Biochemist: The target is the helicase ATP-binding domain of the ATP-dependent rRNA helicase RRP3 from Lodderomyces elongisporus: IPHALQGKDIVGIAETGSGKTAAFAIPILQTLYTAAQPYYALVLAPTRELAFQIKETFDALGSSMGLRSVCIIGGMSMMEQARDLMRKPHVIIATPGRLIDHLEHTKGFSLKKLQYLVMDEVDRMIDLDYAKAIDQILKQIPSHQRITYLYTATMSREIEKFKRSLNSPVQVE

The starting design is a 73-residue minibinder: SFLEALARGEISFEEFAEALKQLFKERVGGHGPPPPPDILEDMARALWKKYSPKELAEAFRILDEILRILYPN

The predicted pose of the binder on its target:
């Protein structure tokens, strides 16, 4: 566990780009290599397609270290996803609605020790009416000792609300 | 600059991998054990196979900013 993490969160204002995924994945994977633990990182994405792309990137970068990741997305079997979650993945990539379904109904996993949260394309998640689901997810994870990355192409009043709930966020472009 | 040359495809894999290792040494060094060079080499190779030169430059730029925030000095 890195002692040097300062508890600061990140707000990234950036256009959608595939390089962004690799950039946030690498630091997470580096710390997992030294102290692997299940349910270490959660990435929230607005769509199934982006969630799959993020999982593909994590898998490609983490293949040599035995990374286990799972997509938790709508339109797929709840039972298969519950089974995947029970296998103790290191990284969960999810759409907010389906993750809430599992938090409410699926035993055998917990986000109480989560170290990294990434919210990718938050403006799109808000456009899809996920703001309440995101709020519910935030209540299920620890507020201390967690690093949050929030990425959005546009800033709005709703996103400013999420930004204000972060721990001394540093804004980057 | 390095990022502009990387985006134009003028940087070799060996130069890219060394730049990635140096970035971690500069940003993470002094905050704990340095990342293993062989793990960073494997990540560099995965990035190289997966992404275009422009995408590599974007990834490197954003990674540098993230590491600066995580490991300030």
């Amino acid at each position: 566990i890195p002692h040097a993490l300062q508890g600061k969160d990140i707000v990234g204002i950036a256009e959608t780009g595939s390089g962004k995924t690799a950039a946030f994945a690498i630091p997470i994977l580096q710390t997992l290599y030294t102290a692997a633990q299940p349910y270490y990182a959660l990435v929230l994405a607005p769509t199934r397609e982006l969630a799959f792309q993020i999982k593909e990137t994590f898998d490609a970068l983490g293949s040599s270290m035995g990374l286990r990741s799972v997509c938790i997305i709508g339109g797929m079997s709840m039972m298969e996803q519950a089974r995947d979650l029970m296998r103790k993945p290191h990284v969960i990539i999810a759409t907010p609605g389906r993750l809430i379904d599992h938090l409410e109904h699926t035993k055998g996993f917990s986000l109480k020790k989560l170290q990294y949260l990434v919210m990718d394309e938050v403006d799109r998640m808000i456009d899809l009416d996920y703001a309440k689901a995101i709020d519910q997810i935030l209540k299920q994870i620890p507020s201390h000792q967690r690093i949050t990355y929030l990425y959005t192409a546009t800033m709005s009043r709703e996103i400013e609300k999420f930004k204000r709930s972060l721990n001394s966020p540093v804004q980057v472009e | 600059s390095f990022l502009e040359a990387l985006a134009r495809g003028e940087i070799s894999f060996e130069e890219f991998a060394e730049a990635l290792k140096q970035l971690f040494k500069e940003r993470v060094g002094g905050h704990g054990p340095p990342p293993p060079p062989d793990i960073l080499e494997d990540m560099a190779r995965a990035l190289w196979k997966k992404y275009s030169p422009k995408e590599l430059a974007e990834a490197f730029r954003i990674l540098d900013e993230i590491l600066r925030i995580l490991y300030p000095n």

Where do they meet?

Structural biologist: The binder's third and fourth helices cover the target's S18–G19 loop, the helix running from K20 past Y33, and a patch from T57 to S64. Its second helix and the following loop reach target Q30 and Y33. Every structure here, and every rise, fall or tie in binding, is a computational estimate rather than a measurement.

Biochemist: The first step changes the binder's R to L at position 61 and L to M at position 63, both in helix 4. R61 hydrogen-bonds to the backbone of target E173, and L63 packs against target A23, I26 and P27. How would binding shift?

Structural biologist: It is predicted to weaken. The new leucine has no steady contact, and the methionine misses target P27. Either loss could matter, but the two replacements can't be separated.

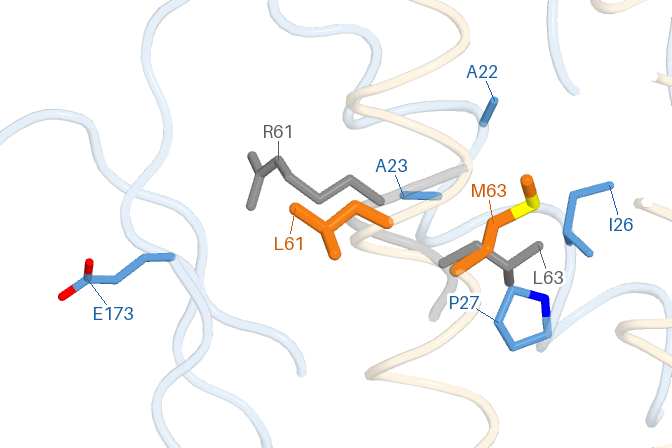
R to L at position 61 and L to M at position 63 near target A23, I26, P27 and E173, with old side chains gray, new ones orange and target residues blue. These views use one predicted model apiece and draw its polar contacts as dashes; only those that persist from model to model count as bonds in the text.

Biochemist: Rate I to E at position 39, in helix 3, where the isoleucine rests on target Y33.

Structural biologist: Very harmful, by the prediction. Glutamate still reaches Y33, so the contacts alone don't explain it. Putting a charge against an aromatic ring probably costs favorable contact with water.

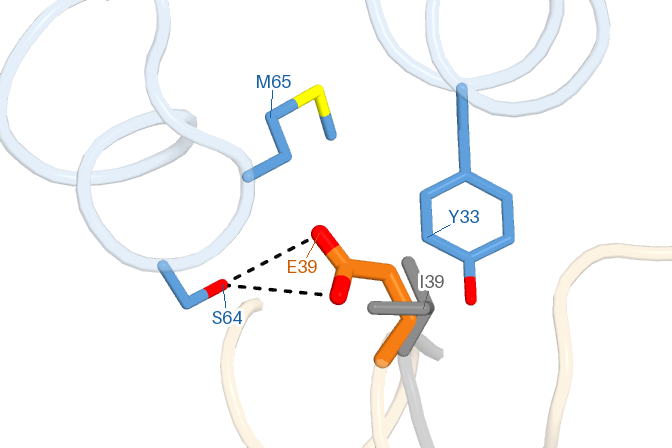
I to E at position 39, beside target Y33, S64 and M65.

Biochemist: Binder Y51, in a loop, packs against target S18 and A22 and hydrogen-bonds to T57. Does Y to Q at position 51 make a better or worse binder?

Structural biologist: A worse one, computationally. Glutamine only grazes target S18 and G19, and binder K50 loses target T57. The ring seems to span a gap that glutamine cannot fill.

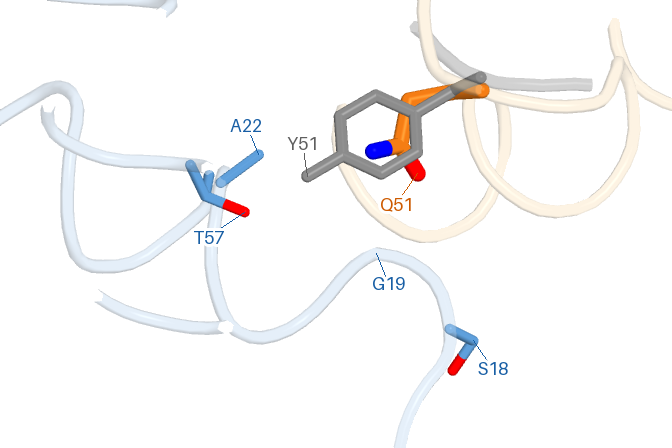
Y to Q at position 51, with target S18, G19, A22 and T57.

Biochemist: Does Y to N at position 51, replacing that same ring, leave binding unchanged?

Structural biologist: No, predicted binding drops sharply. Asparagine hydrogen-bonds to target S18, but that apparently cannot repay the tyrosine's lost packing and its bond to T57.

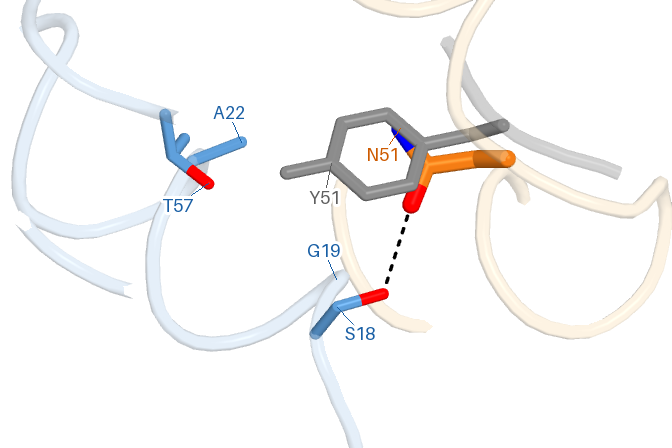
Y to N at position 51, with target S18, G19, A22 and T57.

Biochemist: Binder L47, in helix 3, touches target I26 and L61, while binder L63 touches target A23, I26 and P27. Gain, loss or no change from L to F at position 47 with L to M at position 63?

Structural biologist: A large predicted loss. Phenylalanine trades target L61 for A22, methionine again misses P27, and several contacts with target S18 and G19 rearrange or vanish. The ring may be too bulky, though neither replacement is isolated.

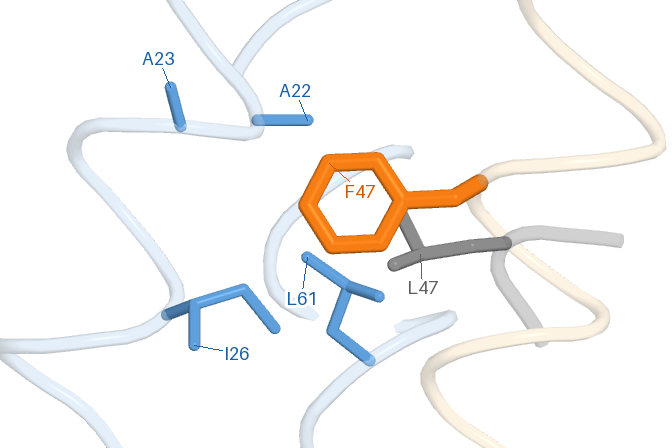
L to F at position 47, among target A22, A23, I26 and L61.

Biochemist: Near the binder's end, I69 packs against target I10 and V170, and Y71 against target A4. What would I to L at position 69 with Y to F at position 71 do?

Structural biologist: Binding would likely weaken, so the starting design remains the best design so far. Leucine keeps both partners, phenylalanine moves to target P2 and Q30, and binder L63 and I66 lose some packing. Helix 4 may sit less snugly, through either replacement.

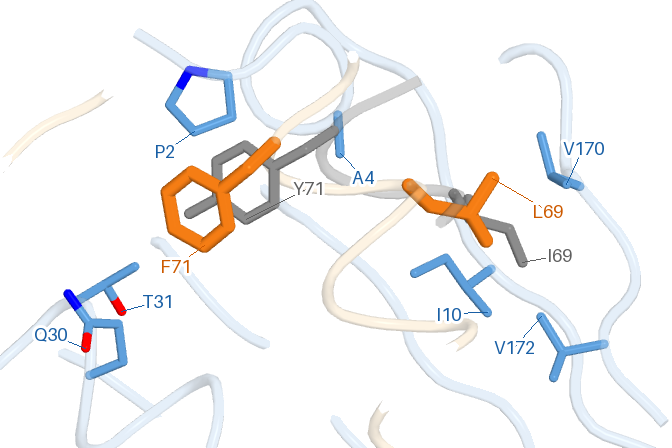
I to L at position 69 and Y to F at position 71, with target P2, A4, I10, Q30 and V170.

Biochemist: How do you rate P to N at position 35? That loop proline lies against target Q30.

Structural biologist: Beneficial, in the prediction, so it carries forward. Asparagine keeps the packing and adds a hydrogen bond to Q30, which proline's side chain cannot offer. That plausibly helps, as may new contacts from binder I39 and M43 to target M65 and L61, respectively.

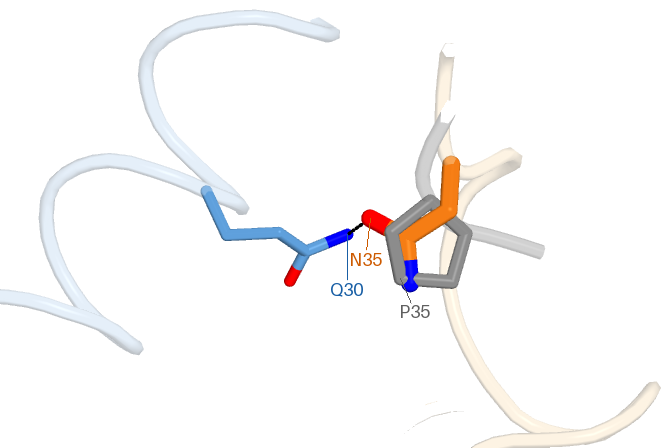
P to N at position 35, next to target Q30.

Biochemist: In this new best design so far, binder R61 only brushes target E173. Better or worse with R to K at position 61?

Structural biologist: Neither; predicted binding stays comparable, and arginine remains. Lysine finds no steady partner, but there was probably little to lose.

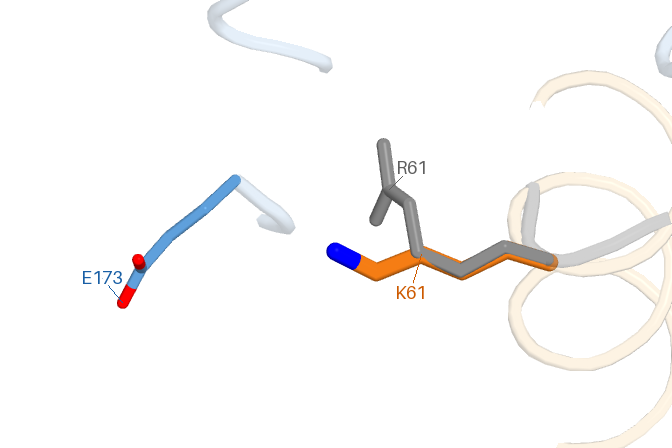
R to K at position 61, near target E173.

Biochemist: In helix 4, I62 packs against target K20 and A23, and L70 against target I147. Does I to M at position 62 with L to Q at position 70 leave binding unchanged?

Structural biologist: No, computed binding goes up, and both are kept. Methionine retains target K20. Glutamine retains I147 and hydrogen-bonds to Y149 and the backbone of K8. Those polar partners may suit an amide better than leucine, but the credit belongs to the pair.

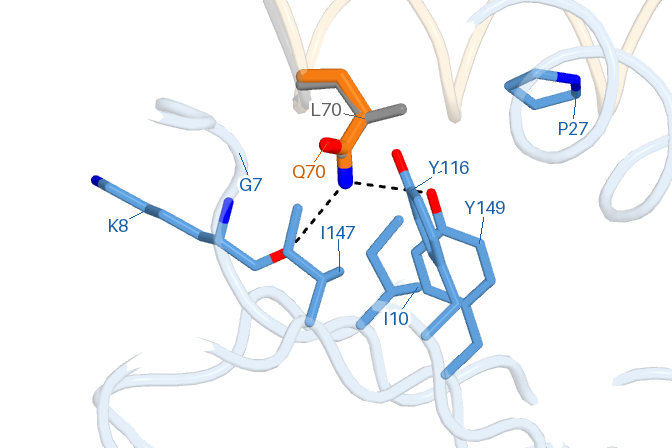
L to Q at position 70, with target K8, I147 and Y149.

Biochemist: Binder Y51 now packs only against target A22, and binder R61 still skims target E173. Gain, loss or no change from Y to T at position 51 with R to K at position 61?

Structural biologist: Essentially no predicted change, and neither is kept. Neither new residue has a steady contact, while binder K50 gains a hydrogen bond to target T57. That may compensate, or the tyrosine may matter less here, having fewer contacts than at the start.

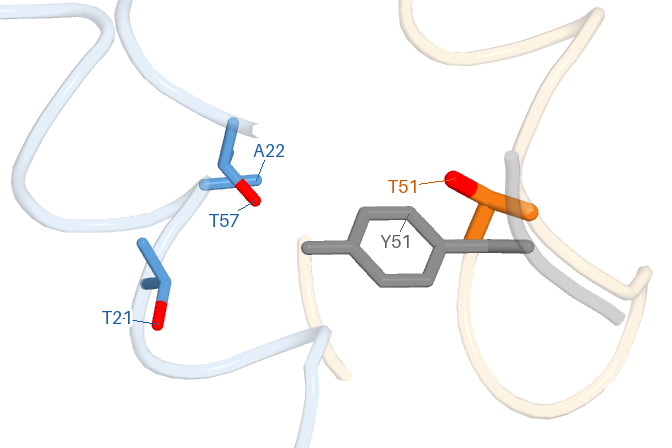
Y to T at position 51, near target T21, A22 and T57.

Biochemist: Binder A7, in helix 1, has no steady target contact, and binder M62 lies against target K20. How would binding respond to A to E at position 7 with M to E at position 62?

Structural biologist: It would probably not shift, so both are dropped. Binder E7 stays off the interface, and E62 forms a salt bridge with target K20. The attraction may merely offset lost packing and the cost of shedding water.

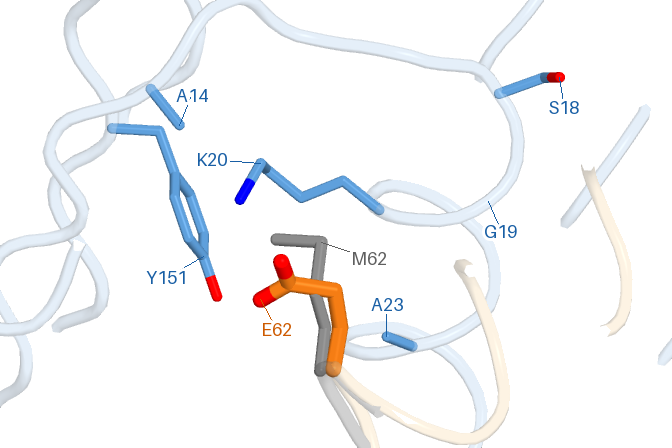
M to E at position 62, with target S18, G19, K20 and A23.

Biochemist: Rate G to I at position 32 with E to Q at position 55. The loop glycine has no steady contact, and the helix 4 glutamate just grazes target G17 and G19.

Structural biologist: Beneficial, as modelled, and this becomes the best design so far. Isoleucine packs against target Q30, and glutamine hydrogen-bonds to the backbone of target G17. Binder V28 also reaches Q30, as do backbone hydrogen bonds from binder P33 and N35. A closer fit around Q30 is a plausible cause, though either replacement could contribute.

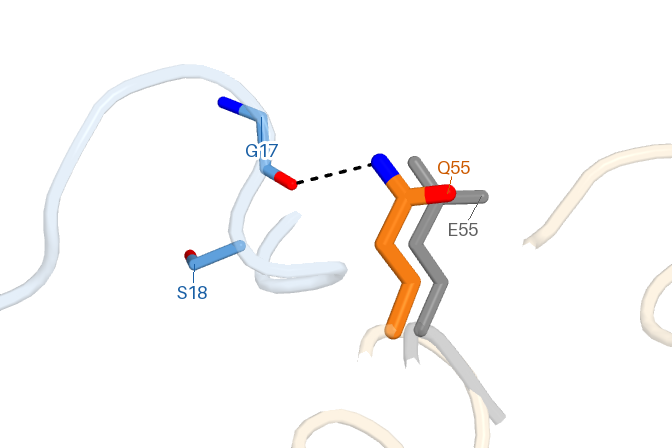
E to Q at position 55, beside target G17 and S18.

Biochemist: Binder F24, in helix 2, touches target I26 and Q30. Binder N35 makes several hydrogen bonds with Q30 and packs against it and Y33. Better or worse with F to M at position 24 and N to G at position 35?

Structural biologist: Worse, the prediction says. Methionine keeps both partners, but glycine has no steady contact, and binder V28 and P33 let go of Q30. Losing the asparagine is the likelier cause, although the two changes come together.

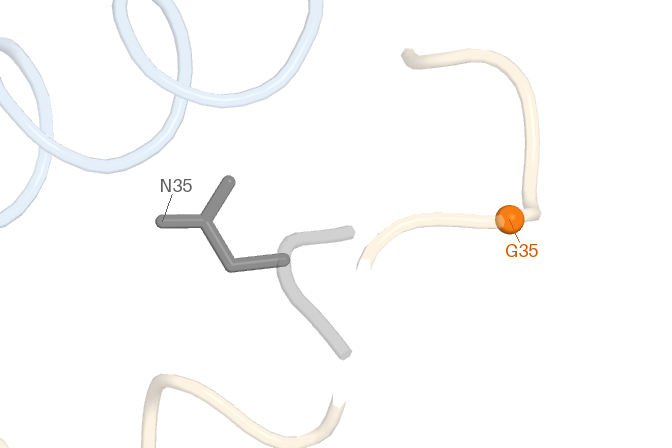
N to G at position 35, with the old binder laid onto the new pose and no target residue close enough to draw.

Biochemist: The neighboring binder P36 rests on target Y33. Does P to I at position 36 leave binding unchanged?

Structural biologist: No, expected binding goes down. Isoleucine touches target Q30, Y33 and T34, yet binder V28, I32 and P33 all lose Q30. Proline's rigidity may hold the loop in a shape that serves those neighbors.

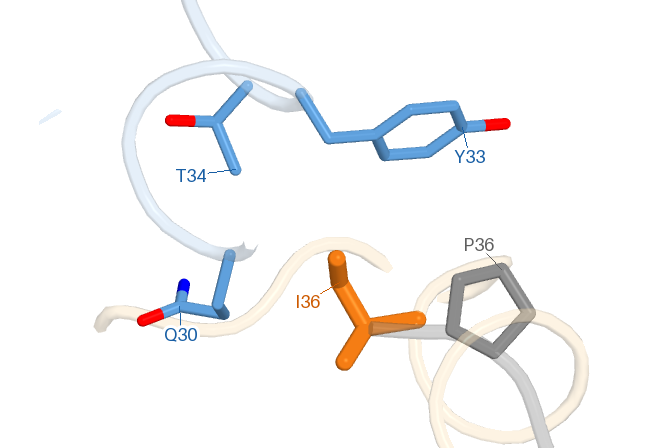
P to I at position 36, with target Q30, Y33 and T34.

Biochemist: Gain, loss or no change from P to V at position 36, again replacing the proline on target Y33?

Structural biologist: A predicted loss. Valine only brushes target Q30 and T34, and the same three neighbors lose Q30. That fits a need for proline's shape more than for hydrophobic bulk.

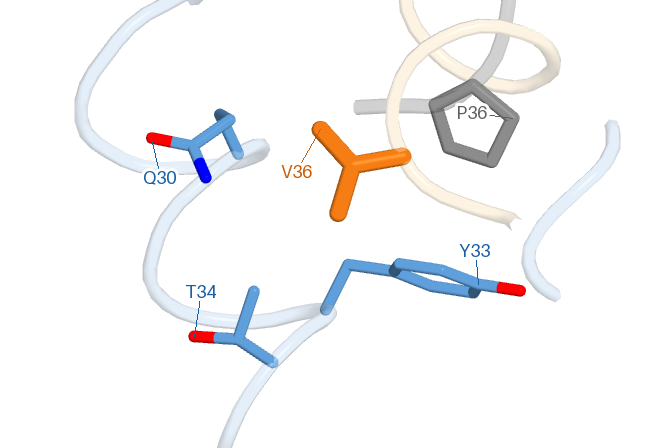
P to V at position 36, with target Q30, Y33 and T34.

Biochemist: Binder A59, in helix 4, sits against target G19. How would A to T at position 59 shift binding?

Structural biologist: Predicted binding stays about level, so alanine remains. Threonine hydrogen-bonds to the backbone of G19 and packs against target A22. Its hydroxyl may simply be exchanging water for an equally good partner.

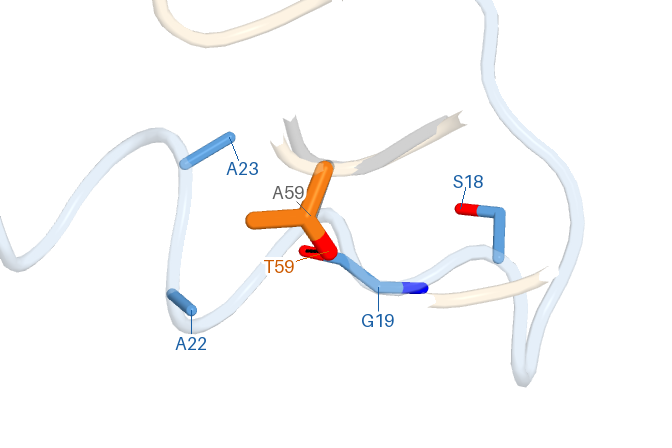
A to T at position 59, with target S18, G19, A22 and A23.

Biochemist: Rate V to A at position 28, in helix 2, where valine packs against target Q30.

Structural biologist: Harmful, most likely, going by the prediction. Alanine makes no steady contact, and the backbone hydrogen bonds from binder P33 and N35 to Q30 disappear. Valine probably helps hold that arrangement together.

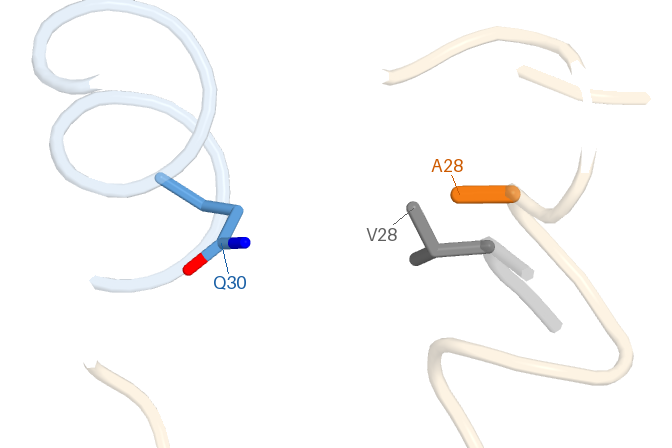
V to A at position 28, near target Q30.

Biochemist: Which design comes out best overall?

Structural biologist: The one carrying P to N at position 35, I to M at position 62, L to Q at position 70, G to I at position 32 and E to Q at position 55. It is predicted to bind far better than the start, with a confidently modelled interface: SFLEALARGEISFEEFAEALKQLFKERVGGHIPPNPPDILEDMARALWKKYSPKQLAEAFRMLDEILRIQYPN

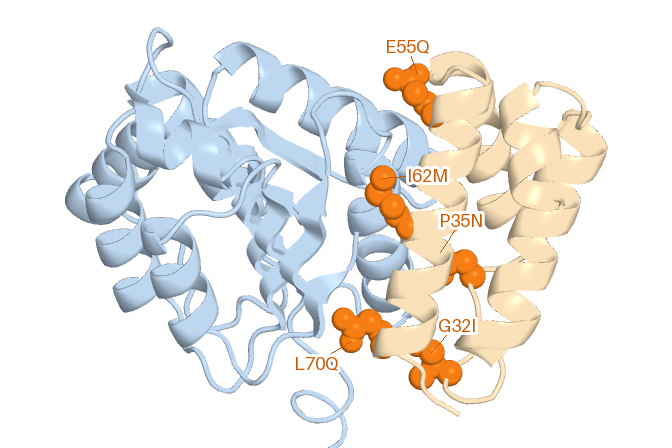
The whole final complex, with the target pale blue, the binder pale orange and side chains that differ from the start as orange spheres.

Biochemist: So what does this target want from a binder?

Structural biologist: The predictions favor surrounding target Q30 with hydrophobic side chains at binder positions 24, 28 and 32 and a hydrogen-bonding asparagine at 35, backed by proline at 36. Binder I39 covers target Y33, while M43, L47, L63, I66 and L67 form a hydrophobic face over target A23, I26, P27, L29 and L61. Toward the edges, glutamines at binder positions 55 and 70 reach the target backbone, though each comes with a partner replacement. Binder positions 59, 61 and 62 appear more tolerant.

The predictions argue against glutamate at binder position 39, alanine at 28, and isoleucine or valine at 36. Tyrosine is the safer choice at 51, where both amides fare worse in the starting design, although threonine is tolerated in a later pairing. Phenylalanine at 47 and methionine at 63 are suspect, but appear only in pairs. An added hydrogen bond or salt bridge does not by itself ensure better predicted binding, so check what the neighboring residues keep.